# Antibody mutants against Pseudomonas Na(+)-translocating NADH-quinone reductase subunit C

Target: MTDVHGLVAGSVPAEQFDLLLEGTDIRGVKVSAALKLHLVNGLTPKEACEQTGADRSQFSLRLKSIRIVNDRVARLVKFYAIA

Starting Fv, with the heavy chain (HC) and light chain (LC) each numbered sequentially: VH: QVQLQESGPGLVAPSQSLSITCTVSGFSLTSNLVNWVRQPPGKGLEWLGMIYANGRTNYNSALKSRLSISKDNSKSQVFLKMNSLHTDDTARYYCARGIGSSASYWGQGTTVTVSS VL: DIVLTQSPASLSASVGETVTITCRASGNIRNNLAWYQQKQGKSPQLLVYYAGILADGVPSRFSGSGSGTQYSLKINSLQPDDFGSYYCQHESSIITFGGGTKLEIK

A model of the two together, with the target as the first chain:
Amino acid sequence: MTDVHGLVAGSVPAEQFDLLLEGTDIRGVKVSAALKLHLVNGLTPKEACEQTGADRSQFSLRLKSIRIVNDRVARLVKFYAIA
Amino acid sequence: QVQLQESGPGLVAPSQSLSITCTVSGFSLTSNLVNWVRQPPGKGLEWLGMIYANGRTNYNSALKSRLSISKDNSKSQVFLKMNSLHTDDTARYYCARGIGSSASYWGQGTTVTVSS
Amino acid sequence: DIVLTQSPASLSASVGETVTITCRASGNIRNNLAWYQQKQGKSPQLLVYYAGILADGVPSRFSGSGSGTQYSLKINSLQPDDFGSYYCQHESSIITFGGGTKLEIK
């Protein structure tokens, strides 16, 4: 399950994750921690949810929300880039 | 089981370069980031830099001009190089996976003494 | 860059007491704060991550709390084995450690 547009598990900088999370309505501490473990640290969804106590179905829904925000940001880059 | 082990030179002269190798097992460098941290004798922890699964690096801004982190995924090795050593670079050097998360594992560290 | 100011720098307490160590960040760090214990001659051991989640195997007498710029580690019913140094740590594009707190058991 590779994200073509740059959200590869284990390769997302923590600051990027924080900014993406801010762009969502995600508020749960456990699911936020699990998403970070997955995207920043490279744990599988199963491992991340087990370690934090996050619900697997909520994790999947919120991961999708993060990916939607990331796609929107990627599409906006051309309006901020300096050639 | 996850293990990280640092291997370094022990004693190095000032102005020379330091090279430390972190050999990892129990996880893949293609899906996990690795950090370098040092601790001078009797002092606190200082983060040096990291290398992400995709090879991207970030460095401590105060040390960036002297640091280089690289890796060889096939050999399960991460490399730290630091140029222009001072006696202040004497420290225990650690490599660690996933600092600040439940995924974190630390090596035992290797002591490097910079002395003439 | 975020600066972490950890206090106190050293602390002496008796077995059975409750102690609190604080970590103040120079800006909002959104719960991206971890606490470590380091015993002399050993690697740091994670206690708490994401401000309040206990790491696996850490006794429940340890707890983390806080938000925004103010965070705390609380140790209830202090045990002899709790002696050592404690560090807070923040992660963004870089990693920052607090200056440490040395806890001595009387």

All structures here are computed, so every effect on binding is a prediction rather than a measurement.

## 1. How do HC N54L and LC I53E fare together?

The mutant scores far below the reference (the best design so far, here the starting Fv) and cannot be placed reliably on the target. HC N54, in CDR-H2, rests against target S11 and hydrogen-bonds to it through its own backbone. LC I53, in CDR-L2, grazes target V29 and A33. A charge beside those nonpolar residues may be costly, but either mutation could be responsible.

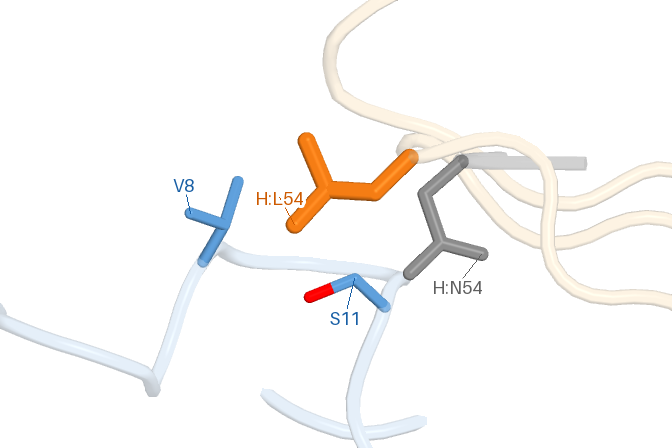
HC N54L near target V8 and S11, with the old side chain gray, the new one orange and target residues blue. Only one of the repeated predictions is pictured each time, with dashes for its possible hydrogen bonds; the text counts only contacts that most of the models share.

## 2. What comes of pairing HC R56Y with LC Y50V?

This pair also scores far below the reference, with no dependable binding geometry. HC R56 only brushes target P13, whereas LC Y50 lies against target V29, S32 and A33. Valine probably cannot cover that helical surface as the ring does, though the two mutations are not tested separately.

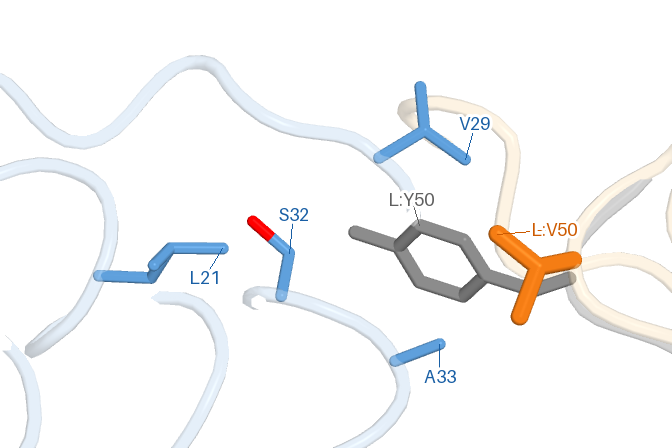
LC Y50V, overlaid on the earlier pose, with target L21, V29, S32 and A33.

## 3. What happens with HC Y52L and LC S92D?

The mutant scores well below the reference, and its position is uncertain. HC Y52 sits against the target loop at S11 and P13, and LC S92 lightly touches target A14 and E15. Losing a ring beside proline could hurt, as could placing aspartate near glutamate.

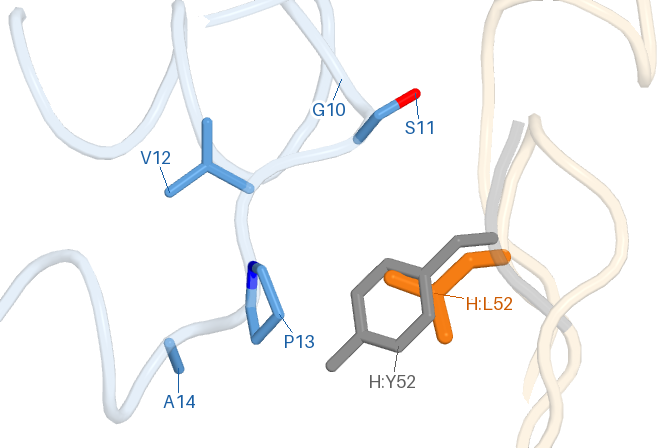
HC Y52L beside the target stretch from G10 to A14.

## 4. What is the effect of HC S31D plus LC N32L?

Together they score far below the reference and yield no trustworthy complex. HC S31 skims target A9, G10, N41 and G42. LC N32, in CDR-L1, hydrogen-bonds to target D18 and K36. A leucine side chain cannot make those bonds, a plausible cost, although the new aspartate may contribute.

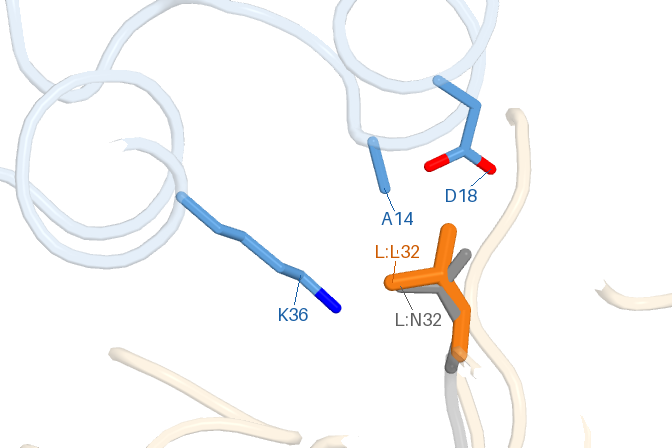
LC N32L with target A14, D18 and K36.

## 5. How does HC S102Y compare?

It scores below the reference. HC S102, in CDR-H3, hydrogen-bonds to target Q51. Tyrosine keeps a hydroxyl but holds it much farther out, so bulk may be the problem. The mutant's placement is too uncertain to confirm this.

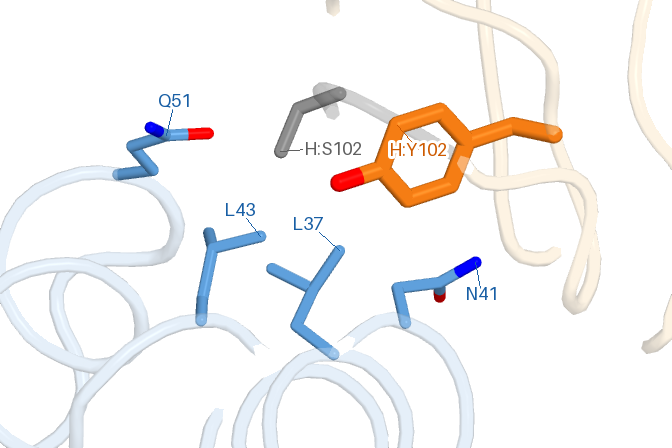
HC S102Y, overlaid on the earlier pose, with target L37, N41, L43 and Q51.

## 6. What does LC N32K do alone?

The mutant scores far below the reference and has no reliable pose. Asparagine's amide can both donate and accept hydrogen bonds, which suits the opposite charges of target D18 and K36. Lysine only donates, and is longer and likely to repel K36.

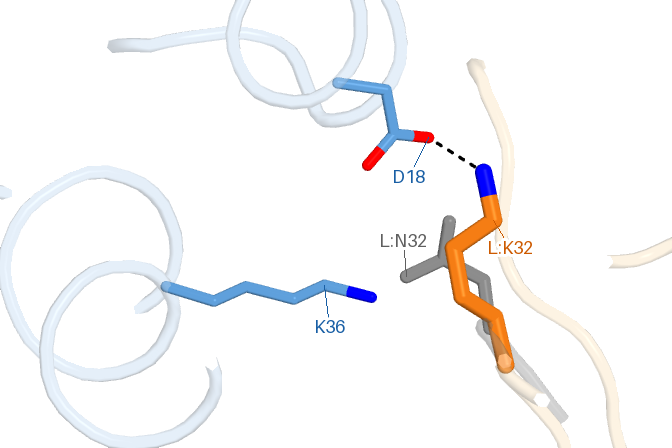
LC N32K with target D18 and K36.

## 7. Where does LC I53L land?

It scores above the reference and takes its place. Isoleucine only grazes target V29 and A33, while leucine settles against V29. Moving the branch one carbon outward seems to fit this nonpolar spot better.

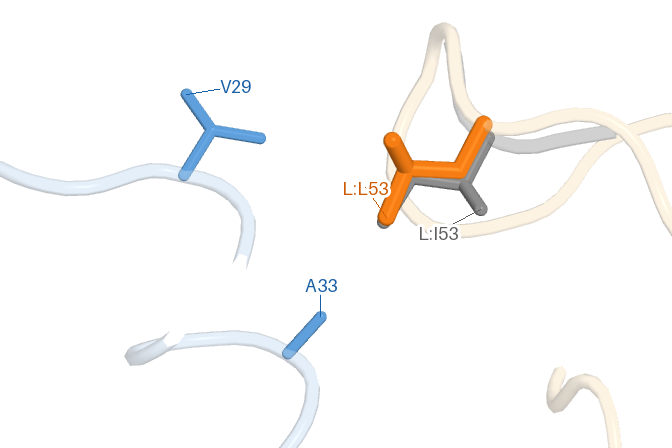
LC I53L with target V29 and A33.

## 8. What follows from HC A103L?

This mutant scores below the reference. HC A103, in CDR-H3, contacts target L43. Leucine keeps that contact and reaches target N41, while a backbone hydrogen bond appears between HC A53 and target G10. These gains do not explain the drop.

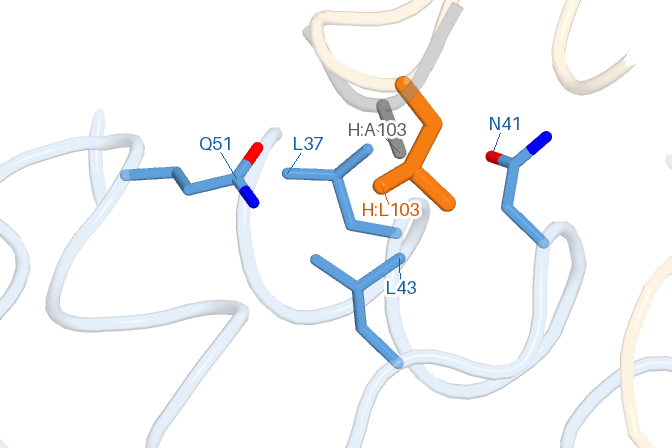
HC A103L with target L37, N41, L43 and Q51.

## 9. How do HC G98H and LC N32Y combine?

They score far below the reference, leaving the binding mode unresolved. HC G98 sits at the edge of target N41, where histidine adds bulk. Tyrosine removes the LC amide that links target D18 and K36. With leucine and lysine also faring poorly there, that amide looks important, though only lysine is tested alone.

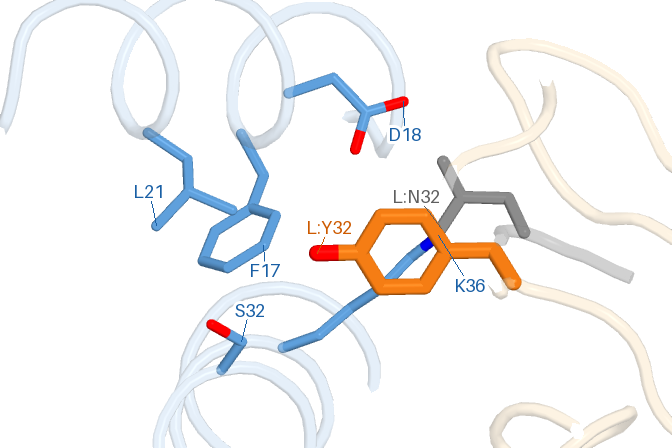
LC N32Y with target F17, D18, L21, S32 and K36.

## 10. What does HC S102L change?

Like tyrosine at this position, leucine scores below the reference. It still touches target Q51 but loses serine's hydrogen bond to it. LC Y49 also loses its bond to the target Q51 backbone and its contact with target T52. Both substitutions suggest that a small polar residue fits best.

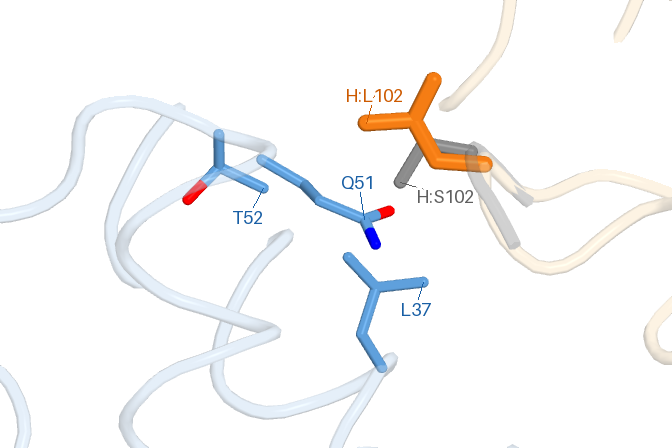
HC S102L with target L37, Q51 and T52.

## 11. What do HC N32Y and HC I99S do together?

The pair scores above the reference and is carried forward. In CDR-H1, HC N32 only brushes target N41 and G42, whereas tyrosine lies against target G42 and L43 and hydrogen-bonds to target E47. In CDR-H3, HC I99 has no lasting contact, but serine bonds to target N41. Either new hydroxyl could help.

Elsewhere, HC A53 gains a backbone bond with target G10, and HC S102 trades its bond to target Q51 for contact with N41. LC E91 loses touch with target A14.

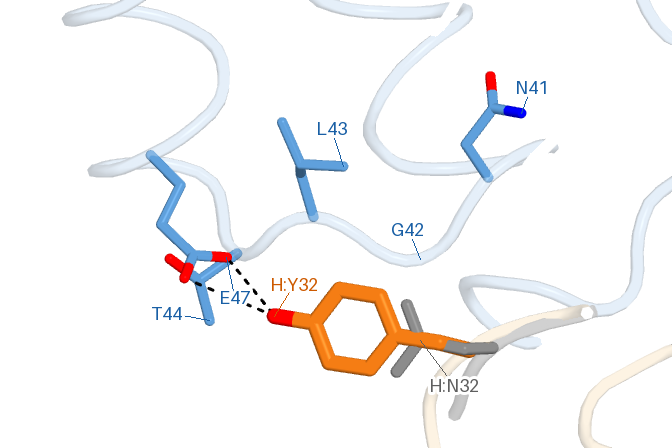
HC N32Y with target N41, G42, L43, T44 and E47.

## 12. How does HC A53Y fare?

It scores far below the reference, with no convincing placement. HC A53 nestles against target G10, their backbones hydrogen-bonded. Such a close approach probably leaves no room for a ring.

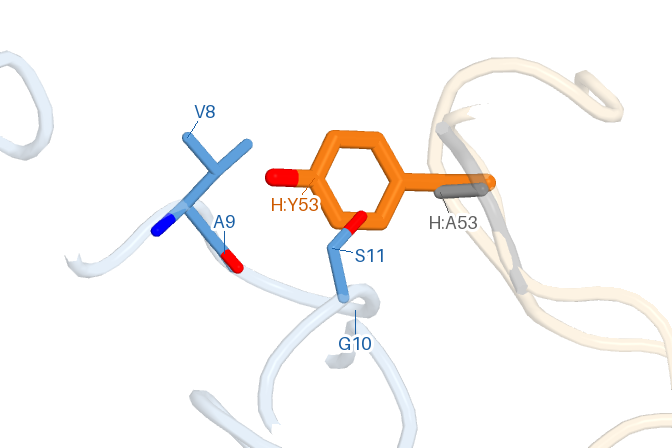
HC A53Y, overlaid on the earlier pose, with target V8, A9, G10 and S11.

## 13. What about HC Y32L with HC S99Y?

The mutant scores below the reference. Leucine preserves the packing on target G42 and L43 but lacks the bond to target E47. HC Y99 only skims target L37 and N41, giving up serine's bond to N41, which HC S102 also stops touching. The lost bonds may explain the drop, but their shares cannot be separated.

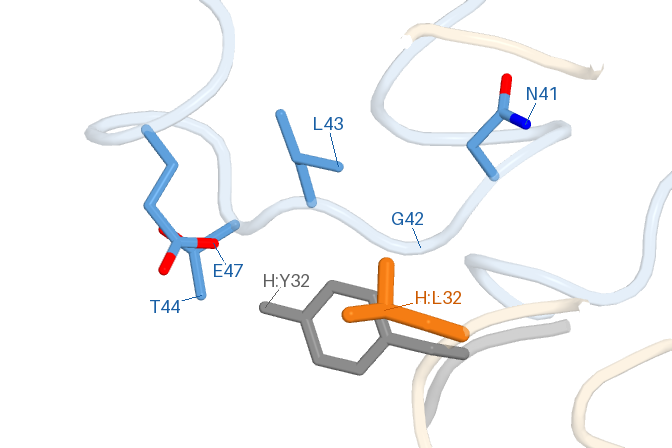
HC Y32L with target N41, G42, L43, T44 and E47.

## 14. What results from HC S104A?

This mutation scores far below the reference. Neither serine nor alanine keeps a contact with the target from this CDR-H3 position, and LC E91 regains contact with target A14. The contacts leave the large drop unexplained.

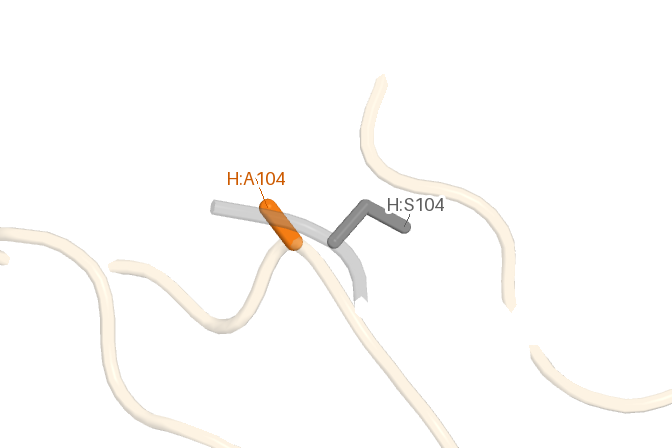
HC S104A, with no target residue near enough to draw.

## 15. Where do HC R97W and LC R30N leave the design?

It scores far below the reference. HC R97 grazes target L43, and tryptophan makes no lasting contact. LC R30 forms a salt bridge with target E22, which the shorter, neutral asparagine hardly reaches. HC Y32 gains contact with target N41, but HC S102 loses it, and LC L53 leaves target V29. The missing salt bridge is a likely cost, though tryptophan may share the blame.

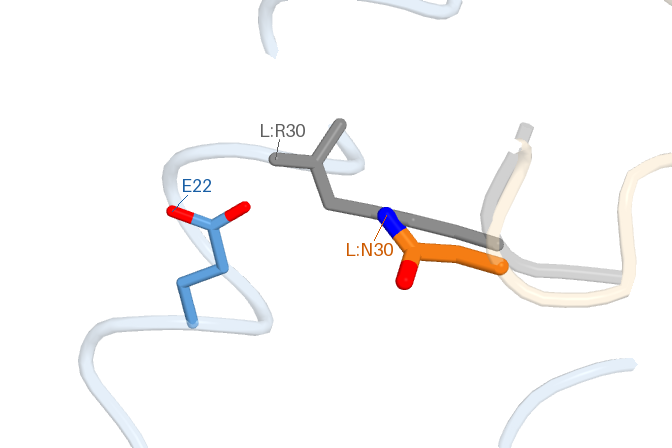
LC R30N with target E22.

## 16. What is the outcome of HC Y52R?

The mutant scores well below the reference. Arginine retains tyrosine's contacts with target S11 and P13 and adds a hydrogen bond to the target V12 backbone. However, the bond between HC A53 and target G10 disappears, as does the contact between HC S102 and target N41. Taken with the leucine mutant, this suggests that the flat ring helps seat CDR-H2.

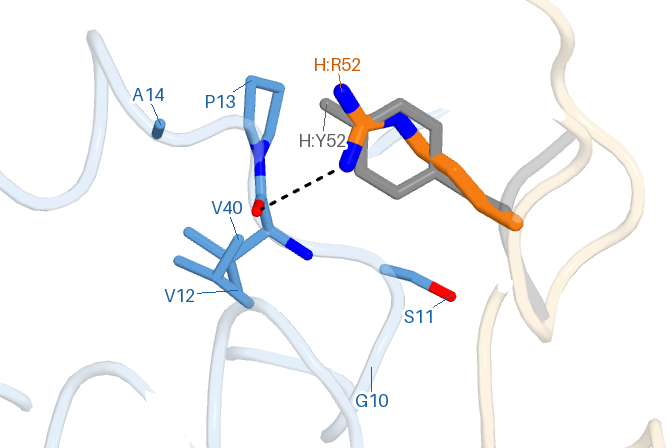
HC Y52R with target G10 to A14 and V40.

## 17. How do HC S104A and LC E91D fare together?

They score above the reference, and both are kept. HC A104 again stays clear of the target. In CDR-L3, LC E91 hydrogen-bonds to target N41, while the shorter aspartate forms a salt bridge with target K36 and bonds to it through its own backbone. LC R30 also gains contact with target D18.

Since HC S104A alone scores far below the same reference, the gain points to LC E91D, probably through its charge pairing. LC E91D is not tested by itself.

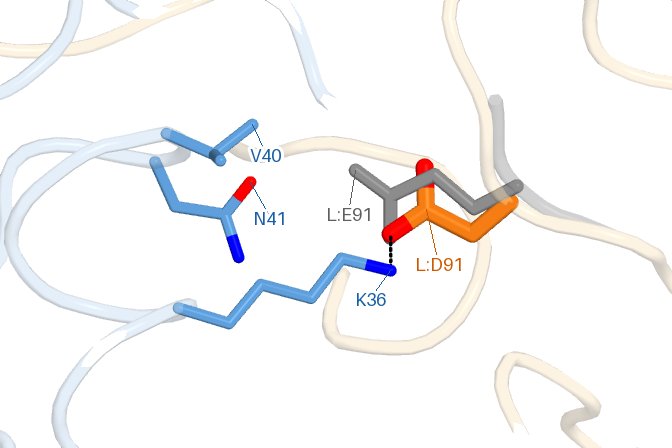
LC E91D with target K36, V40 and N41.

## What does this target want from a binder?

The best design is mutant 17, which carries HC N32Y, I99S and S104A with LC I53L and E91D. It scores far above the starting Fv, and its predicted interface is moderately confident.

Final sequence: VH: QVQLQESGPGLVAPSQSLSITCTVSGFSLTSYLVNWVRQPPGKGLEWLGMIYANGRTNYNSALKSRLSISKDNSKSQVFLKMNSLHTDDTARYYCARGSGSSAAYWGQGTTVTVSS VL: DIVLTQSPASLSASVGETVTITCRASGNIRNNLAWYQQKQGKSPQLLVYYAGLLADGVPSRFSGSGSGTQYSLKINSLQPDDFGSYYCQHDSSIITFGGGTKLEIK

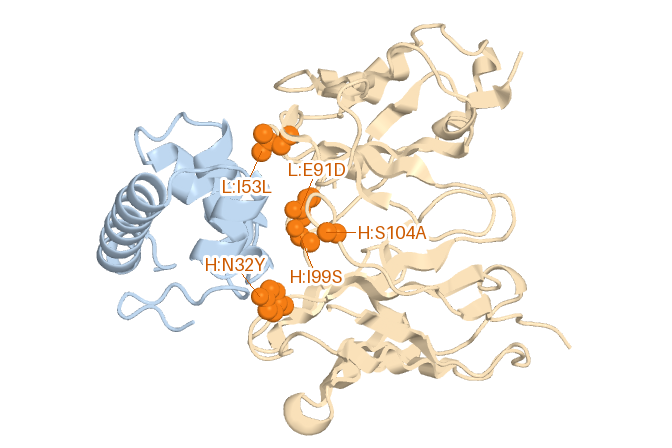
The whole final complex, with the target pale blue, the binder pale orange and side chains that differ from the start as orange spheres.

On the heavy chain, the predictions favor a close fit to the target's loops. HC Y52, A53 and N54 meet the target stretch from G10 to P13 with a ring, a small side chain and backbone hydrogen bonds, while HC R56 rests on P13. HC Y32 covers target G42 and L43 and reaches E47 with its hydroxyl. Small polar residues at HC 99 and 102 bond to target N41.

On the light chain, they favor matched chemistry along the target's helices: LC R30 for target E22, LC D91 for target K36, and the LC N32 amide between target D18 and K36. LC Y50 and L53 supply aromatic and aliphatic packing around target V29, and framework LC Y49 holds target Q51 and T52.

The predictions argue against added bulk at HC 53, 102 and 103, against replacing HC Y52 or LC N32, and against HC S104A on its own. An extra contact is not enough, as HC A103L and HC Y52R each add one and still score below their reference.